# Mutating a minibinder against a HEAT repeat protein

The target is a HEAT repeat domain-containing protein from the Bacteroidota/Chlorobiota group, possibly just one domain of it.

Target sequence: MKRSTGYTRAIVLMLMLGMASTVQAQDRPYEDKDDAWWGRLEMQFASALESPIPQVKVQTMRHIIFFAVNYPDKVDMGLSVPTLLDIYDYAAREDLRVLALAAIDAVGDEYAMQHLTARVERETSARVHRLTMAVLAGYYGARDTG

Starting minibinder: MRRRRYTREELIEALEIFLFWLENGFIDDGMFESFKRNILELLRDGGAPPEYIERIMAAEDPEEIKEVLREYLEELEE

Predicted starting complex, target first:
């Protein structure tokens, strides 16, 4: 329940300043990119996510969340889903597992949610279990309207 | 026995990925400091010369970071 904080006076002030400087500043960085650009981005996300370097994985998952949240009709994160699930299932670091879960939540892929449903009953980390249940409740609760 | 955890090729690939994010202008004000911290951690783990690390620590905007990463990448590729 943090909706009101996301729309504070600071955001309004930035928009007003952006309008005052709009003649020289751009505002929507990716709205006008063509399909080929989005396709290359999607492939780069999938490739970068497989990096053995944790800092690359972390940054890539953060960017996946950003694009899934802000450009849901432009980007298709399907290529990244298998690797996100692999990180969720097997990463040694719990913080990576939790970040992958957040990315899965942001992507909202049905196959991934089915995987989480099947997997959660054997999850031994109480934190990961609790967060996974919250993700599933949000996803399937929104669908339960038949 | 702690070595660098990355091969030269892995480090080059990581730098190219970070440059991709910088070149596309993907900068959230709230993410700049964490982005910078991730880059510093990568450079330290990769054994970057201290002058590159100091320049990244001093950077106040993405263009400064981009310049440093391009120079370091060029050095790595020779």
């Amino acid at each position: 329940m943090k909706r009101s904080t996301g729309y504070t006076r600071a955001i309004v002030l930035m928009l007003m300043l952006g309008m005052a400087s709009t003649v020289q500043a751009q505002d929507r960085p990716y709205e006008d990119k063509d399909d080929a650009w989005w396709g290359r981005l999607e492939m780069q996300f999938a490739s970068a996510l497989e990096s053995p370097i944790p800092q690359v994985k972390v940054q890539t998952m953060r960017h996946i969340i950003f694009f899934a949240v802000n450009y849901p009709d432009k980007v298709d994160m399907g290529l990244s889903v298998p690797t996100l699930l692999d990180i969720y299932d097997y990463a040694a670091r719990e913080d990576l597992r939790v970040l992958a879960l957040a990315a899965i939540d942001a992507v909202g892929d049905e196959y991934a949610m089915q995987h989480l449903t099947a997997r959660v009953e054997r999850e031994t980390s109480a934190r990961v279990h609790r967060l996974t249940m919250a993700v599933l409740a949000g996803y399937y609760g929104a669908r339960d309207t038949g | 026995m702690r070595r660098r955890r990355y091969t030269r090729e892995e480090l080059i690939e990581a730098l190219e990925i970070f440059l991709f994010w910088l070149e596309n202008g993907f900068i959230d004000d709230g993410m700049f400091e964490s982005f910078k911290r991730n880059i510093l951690e990568l450079l330290r783990d990769g054994g970057a010369p201290p002058e590159y690390i100091e320049r990244i620590m001093a950077a106040e905007d993405p263009e400064e970071i981009k310049e440093v990463l391009r120079e370091y990448l060029e050095e790595l590729e020779e």

Every structure and binding effect described here is predicted by computation, not measured.

## Step 1: M31L

Binder M31, in helix 2, only grazes the target's Q59, R62 and H63. What happens when it becomes leucine?

The modelled interaction gets much stronger, and M31L is kept. L31 packs against target H63 and F66, and binder W21 and N24 gain contacts elsewhere. A compact, branched side chain probably fits these rings better than flexible methionine.

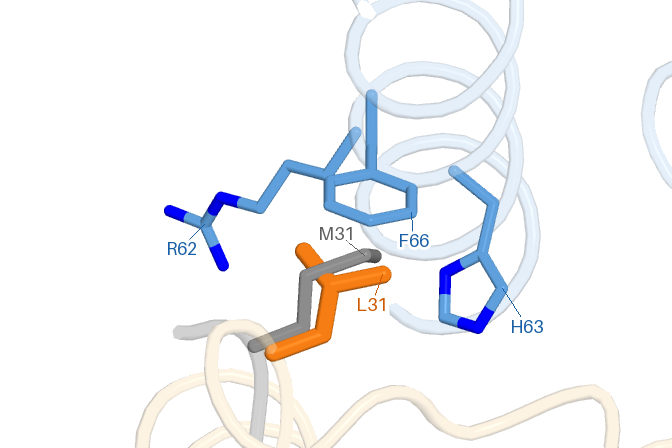
M31L beside target R62, H63 and F66, with the old side chain gray, the new one orange and target residues blue. Throughout, dashed lines are the polar contacts of just the one model drawn; some don't hold up in repeat predictions, and the text doesn't count them.

## Step 2: F26N

Binder F26, in the loop between helices 1 and 2, lies against target W37, R40, L41 and Q44, and its backbone hydrogen-bonds to H63. How does asparagine do here?

Predicted binding is far weaker than for the best design so far, and no reliable bound arrangement emerges. A small polar amide likely cannot fill the space the ring occupies.

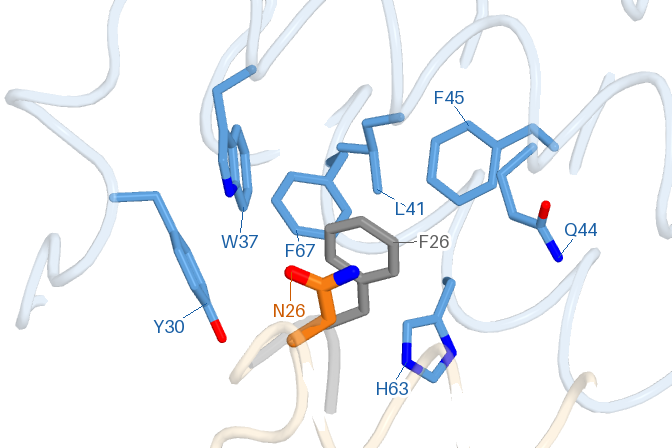
F26N with target Y30, W37, L41, Q44, F45, H63 and F67.

## Step 3: D28Q/D45Y

In the binder's loop, D28 touches target Y30 and F66, with a backbone hydrogen bond to Y30. In helix 2, D45 hydrogen-bonds to target Q55. What follows from placing glutamine at 28 and tyrosine at 45?

The pair underperforms badly in silico. Q28 adds a hydrogen bond to Y30 and reaches F67, but Y45 hardly meets Q55. The lost Q55 bond may matter, though the two mutations cannot be judged separately.

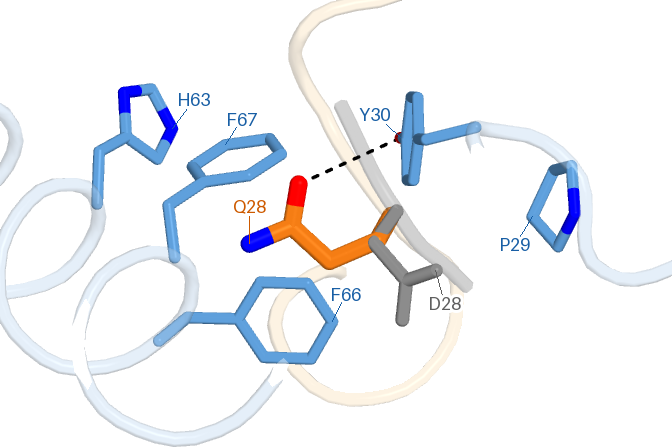
D28Q with target P29, Y30, H63, F66 and F67.

## Step 4: F20S

Binder F20, in helix 1, rests on target Q44. What does a change to serine do?

It is predicted to strengthen binding greatly, and F20S joins M31L in the best design so far. S20 hydrogen-bonds to Q44, and binder N24 gains a hydrogen bond to target R40. A small hydroxyl seems a better partner for the polar glutamine than a bulky ring.

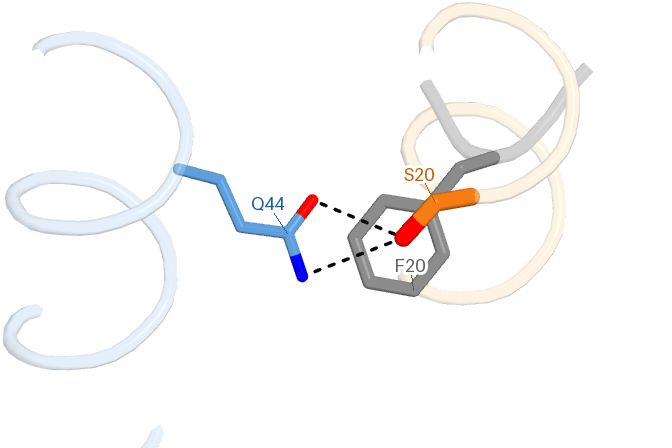
F20S next to target Q44.

## Step 5: L42E

Binder L42, in helix 2, packs against target Q55. How does glutamate compare?

The modelled interaction gets much weaker. E42 still touches Q55, but binder Y6 loses its hydrogen bond to Q55, N24 its bond to R40, and I17 its contact with A48. A charge in place of leucine may unsettle how the helices sit on the target.

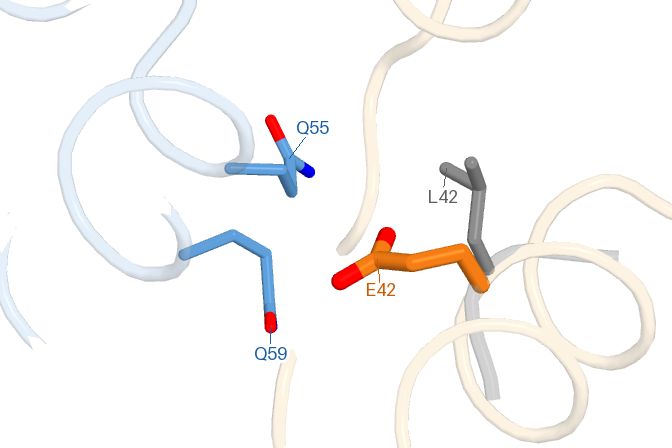
L42E with target Q55 and Q59.

## Step 6: Y6F/N24Q

Binder Y6 touches target I53 and P54 and hydrogen-bonds to Q55. Binder N24, in helix 1, bonds to target R40 and, through a backbone hydrogen bond, to W37. What if they become phenylalanine and glutamine?

Predicted binding is about the same, and neither mutation is kept. F6 retains only I53. Q24 keeps the W37 bond but trades R40 for Q44, while binder S20 loses its own bond to Q44. The polar contacts appear to be reshuffled without net benefit.

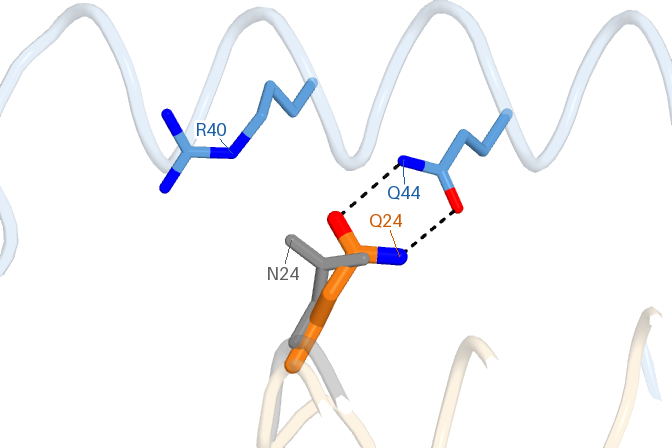
N24Q with target R40 and Q44.

## Step 7: E41Q

Binder E41, in helix 2, leans on target Q55. What is the effect of removing its charge with glutamine?

The modelled interaction hardly changes, so E41 stays. Q41 packs on Q55 too, suggesting that this contact does not need a negative charge.

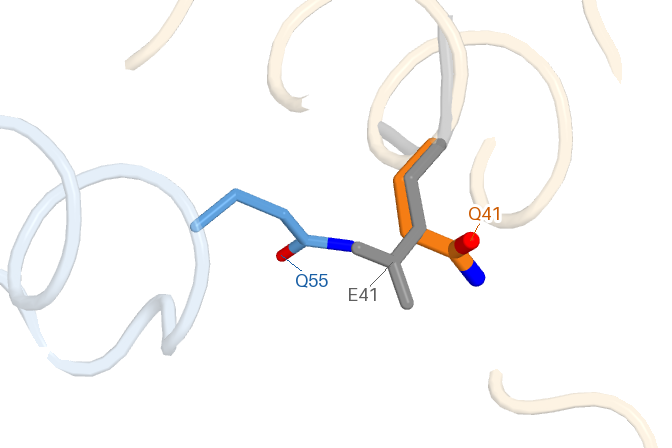
E41Q beside target Q55.

## Step 8: Y6S

Binder Y6, ahead of helix 1, contacts target I53, P54 and Q55. How does the design respond to serine there?

It performs about equally in silico, and the mutation is not adopted. S6 has no lasting target contact, while binder E13 picks up I53 and N38 gains contacts with Q55 and Q59. Either these compensate or the tyrosine contributes little.

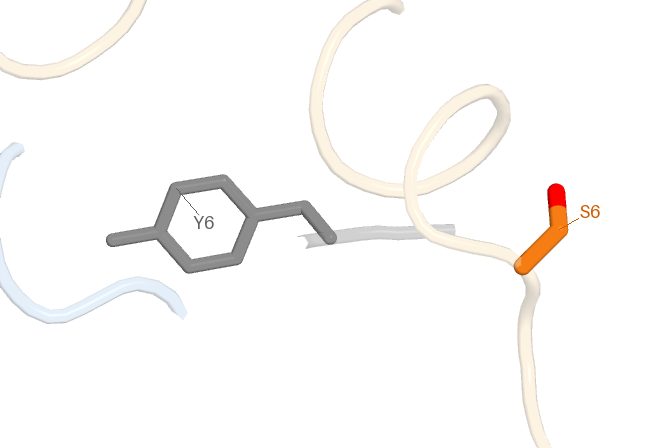
Y6S, with no target residue close enough to be drawn.

## Step 9: L31W

Binder L31 now sits against target T22, H63 and F66. What does tryptophan do in its place?

It is predicted to weaken binding. W31 keeps H63 and F66 and swaps T22 for R62, but binder S34 loses Q59 and R62, and D28 loses F66. The large ring probably crowds its neighbours. With methionine also behind leucine, shape seems to count for more than bulk.

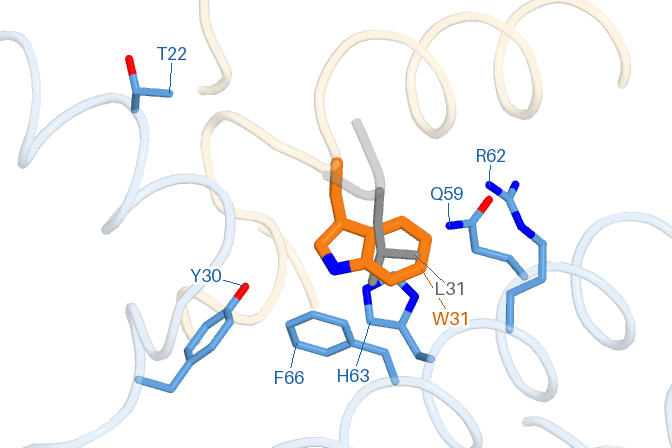
L31W with target T22, Y30, Q59, R62, H63 and F66.

## Step 10: F35L

Binder F35, in helix 2, packs against target Q59. How does leucine fare here?

Predicted binding is much weaker. L35 still touches Q59 and adds a backbone hydrogen bond to it, while binder S34 slips off R62. Such small contact changes do not explain the drop. The ring may help support the binder's own fold.

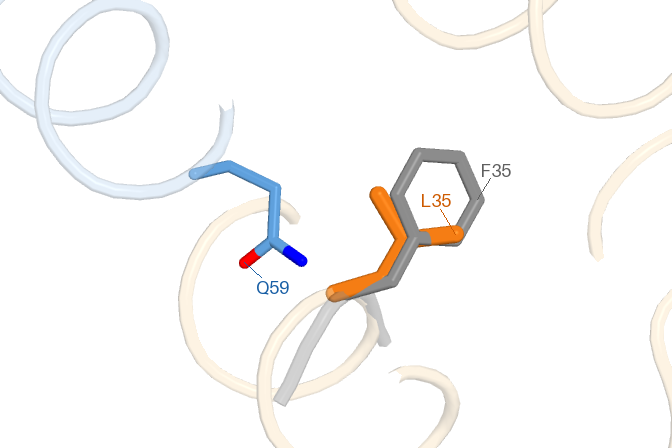
F35L beside target Q59.

## Step 11: F26Q

Binder F26 now nestles among target W37, R40, L41, Q44 and F45, with its backbone bonded to H63. What about glutamine here?

This variant underperforms by a wide margin in silico. Q26 keeps W37 and H63 and hydrogen-bonds to Q44, but gives up R40, L41 and F45. Binder S20 and N24 lose their hydrogen bonds to the target as well. Together with F26N, this suggests that the site needs a large nonpolar group.

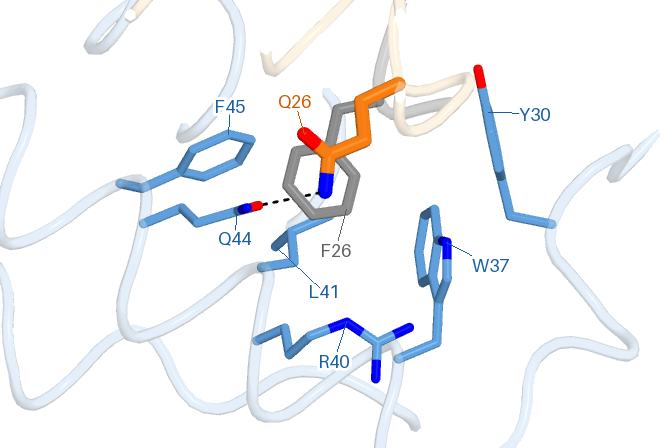
F26Q with target Y30, W37, R40, L41, Q44 and F45.

## Step 12: S34M/E41R

In binder helix 2, S34 hydrogen-bonds to target Q59 and touches R62, while E41 rests on Q55. What comes of methionine at 34 with arginine at 41?

The modelled interaction gets far weaker. M34 keeps R62 but lacks the Q59 bond, and R41 only brushes Q55. Binder I17 also loses A48, and F26 its bond to H63. The longer side chains may shift the binder, but either mutation could be responsible.

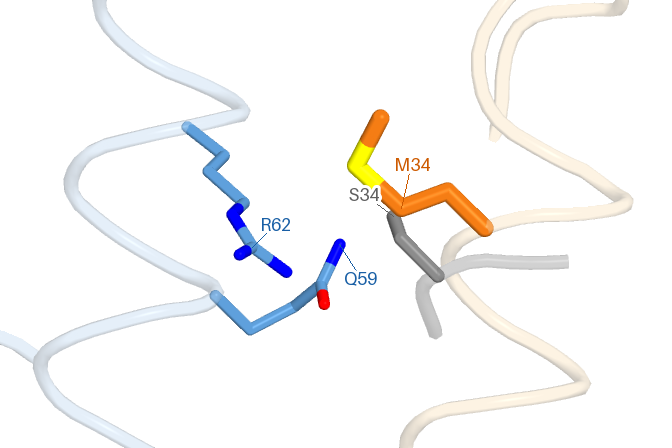
S34M with target Q59 and R62.

## Step 13: I17V/F35N

Binder I17, in helix 1, contacts target A48 and V56, and F35 contacts Q59. How do valine at 17 and asparagine at 35 perform together?

They are predicted to weaken binding sharply. V17 no longer reaches A48. N35 stays on Q59 and hydrogen-bonds to H63, while binder F26 and I27 lose their H63 contacts. Step 10 makes the missing F35 ring a plausible cause, but the shorter valine may contribute too.

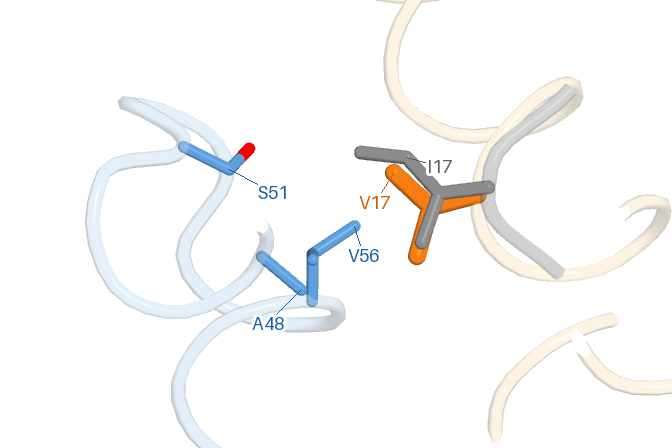
I17V with target A48, S51 and V56.

## Step 14: D28Y

Binder D28 lies against target Y30 and F66, with a backbone hydrogen bond to Y30. What does tyrosine change?

Predicted binding is weaker. Y28 keeps those contacts and adds target P29, while binder I27 exchanges its H63 contact for a backbone bond to Y30. The contacts offer no clear explanation, though a bulky ring may sit awkwardly in this loop.

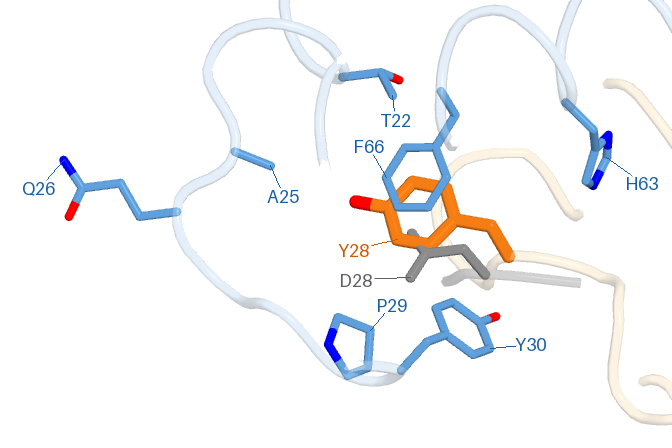
D28Y with target T22, A25, Q26, P29, Y30, H63 and F66.

## Step 15: Y6F

Binder Y6 packs on target I53 and P54 and hydrogen-bonds to Q55. What happens when its hydroxyl alone is removed?

The modelled interaction is essentially unchanged, and Y6 stays. F6 touches only I53, so the Q55 bond looks dispensable, as it did with serine. The result also suggests that N24Q was roughly neutral in step 6.

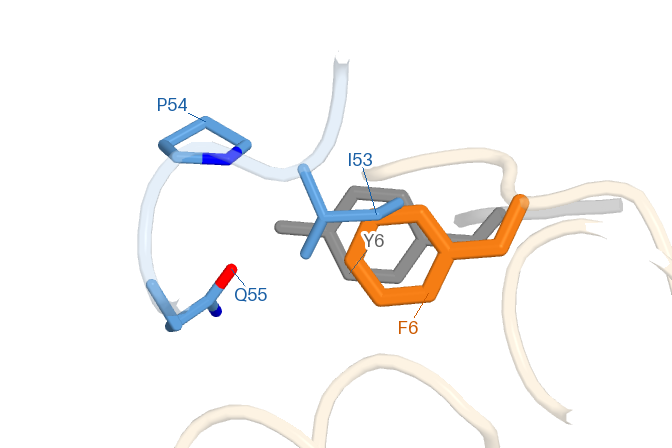
Y6F with target I53, P54 and Q55.

## Step 16: N24E/D28P

Binder N24 hydrogen-bonds to target R40 and has a backbone bond to W37, while D28 engages Y30 and F66. What results from glutamate at 24 and proline at 28?

The pair outperforms the best design so far in silico, and both mutations are carried forward. E24 keeps the W37 bond, packs on R40 and forms a salt bridge with it. P28 lies against Y30, F66 and F67, and the backbone bond to Y30 passes to binder I27. Charge pairing and a stiffer loop against aromatic rings could both help, but neither is tested alone.

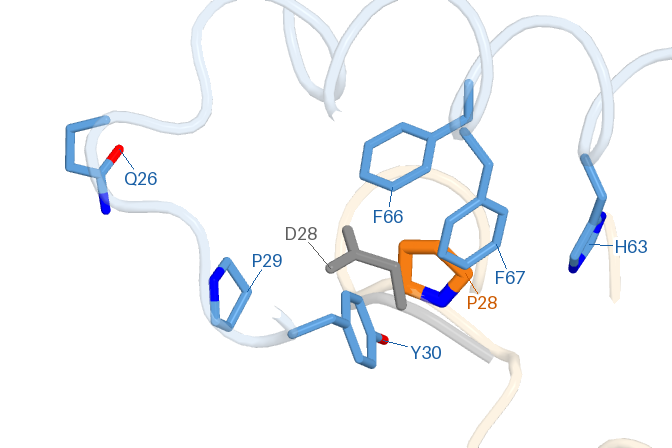
D28P with target Q26, P29, Y30, H63, F66 and F67.

## Step 17: S34H

Binder S34 hydrogen-bonds to target Q59 and touches R62. How does histidine compare?

Predicted binding stays about level, and S34 remains. H34 keeps R62 without the Q59 bond, and binder I27 loses its bond to Y30. The serine's hydrogen bond appears optional, so its loss alone is unlikely to explain step 12.

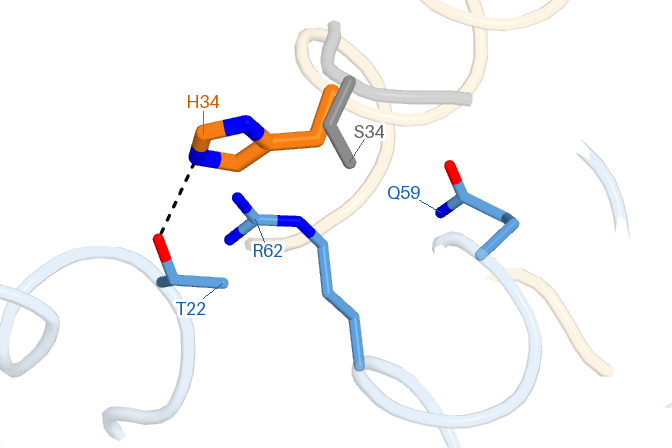
S34H with target T22, Q59 and R62.

## Step 18: G25V/D45N

Binder G25, in the loop, makes only glancing contact with target Y30 and W37, while D45 hydrogen-bonds to Q55. What do valine at 25 and asparagine at 45 do?

The modelled interaction gets much weaker. V25 reaches target F67, but N45 scarcely touches Q55. Binder S20 loses its Q44 bond, E24 its packing on R40, and F26 its contact with F45. Valine may distort a turn that needs glycine, or the D45 bond may be missed, as is also possible in step 3.

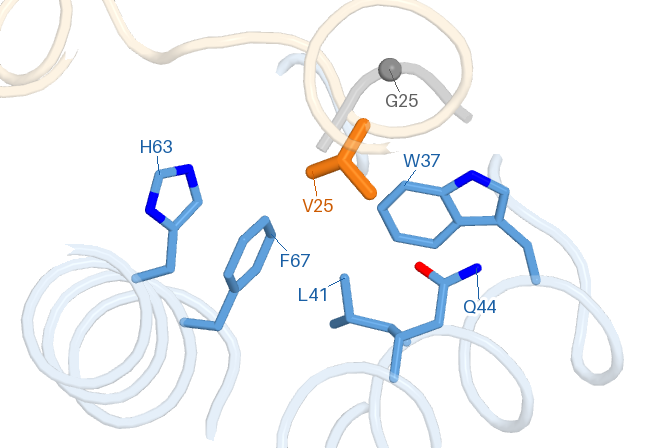
G25V with target W37, L41, Q44, H63 and F67.

## The final design

The best design overall is F20S/N24E/D28P/M31L. Its predicted binding is far stronger than that of the starting design, and its interface is modelled with confidence.

Final sequence: MRRRRYTREELIEALEIFLSWLEEGFIPDGLFESFKRNILELLRDGGAPPEYIERIMAAEDPEEIKEVLREYLEELEE

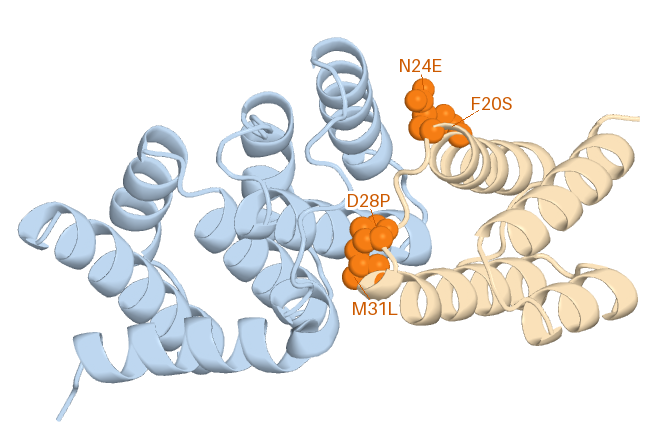
The whole final complex, with the target pale blue, the binder pale orange and side chains that differ from the start as orange spheres.

## What this target wants from a binder

The predictions favor nonpolar side chains of the right shape at the heart of the interface. Binder position 26 wants a large nonpolar group, here phenylalanine, against target W37, R40, L41, Q44 and F45. Position 31 does best with leucine against T22, H63 and F66. Phenylalanine at 35, beside Q59, and leucine at 42 are both worth keeping. Binder I17 and F18 cover target A48, V56 and Q59, and W21 covers F45, Q59, T60 and H63, though none of these is mutated alone.

Around this core, the predictions favor a small hydrogen-bonding residue at binder position 20, facing target Q44. They also favor, as a pair, glutamate at 24 opposite R40 and proline at 28 against Y30, F66 and F67. Binder position 6 is permissive, 34 accepts histidine and 41 accepts glutamine.

The predictions argue against polar amides at binder position 26, a negative charge at 42, losing the ring at 35, and bulky aromatics at 20, 28 or 31. Keeping binder G25 and D45 and avoiding S34M/E41R is prudent, although that evidence comes only from paired mutations. An added contact is not enough by itself, since several variants gain one while their predicted binding weakens.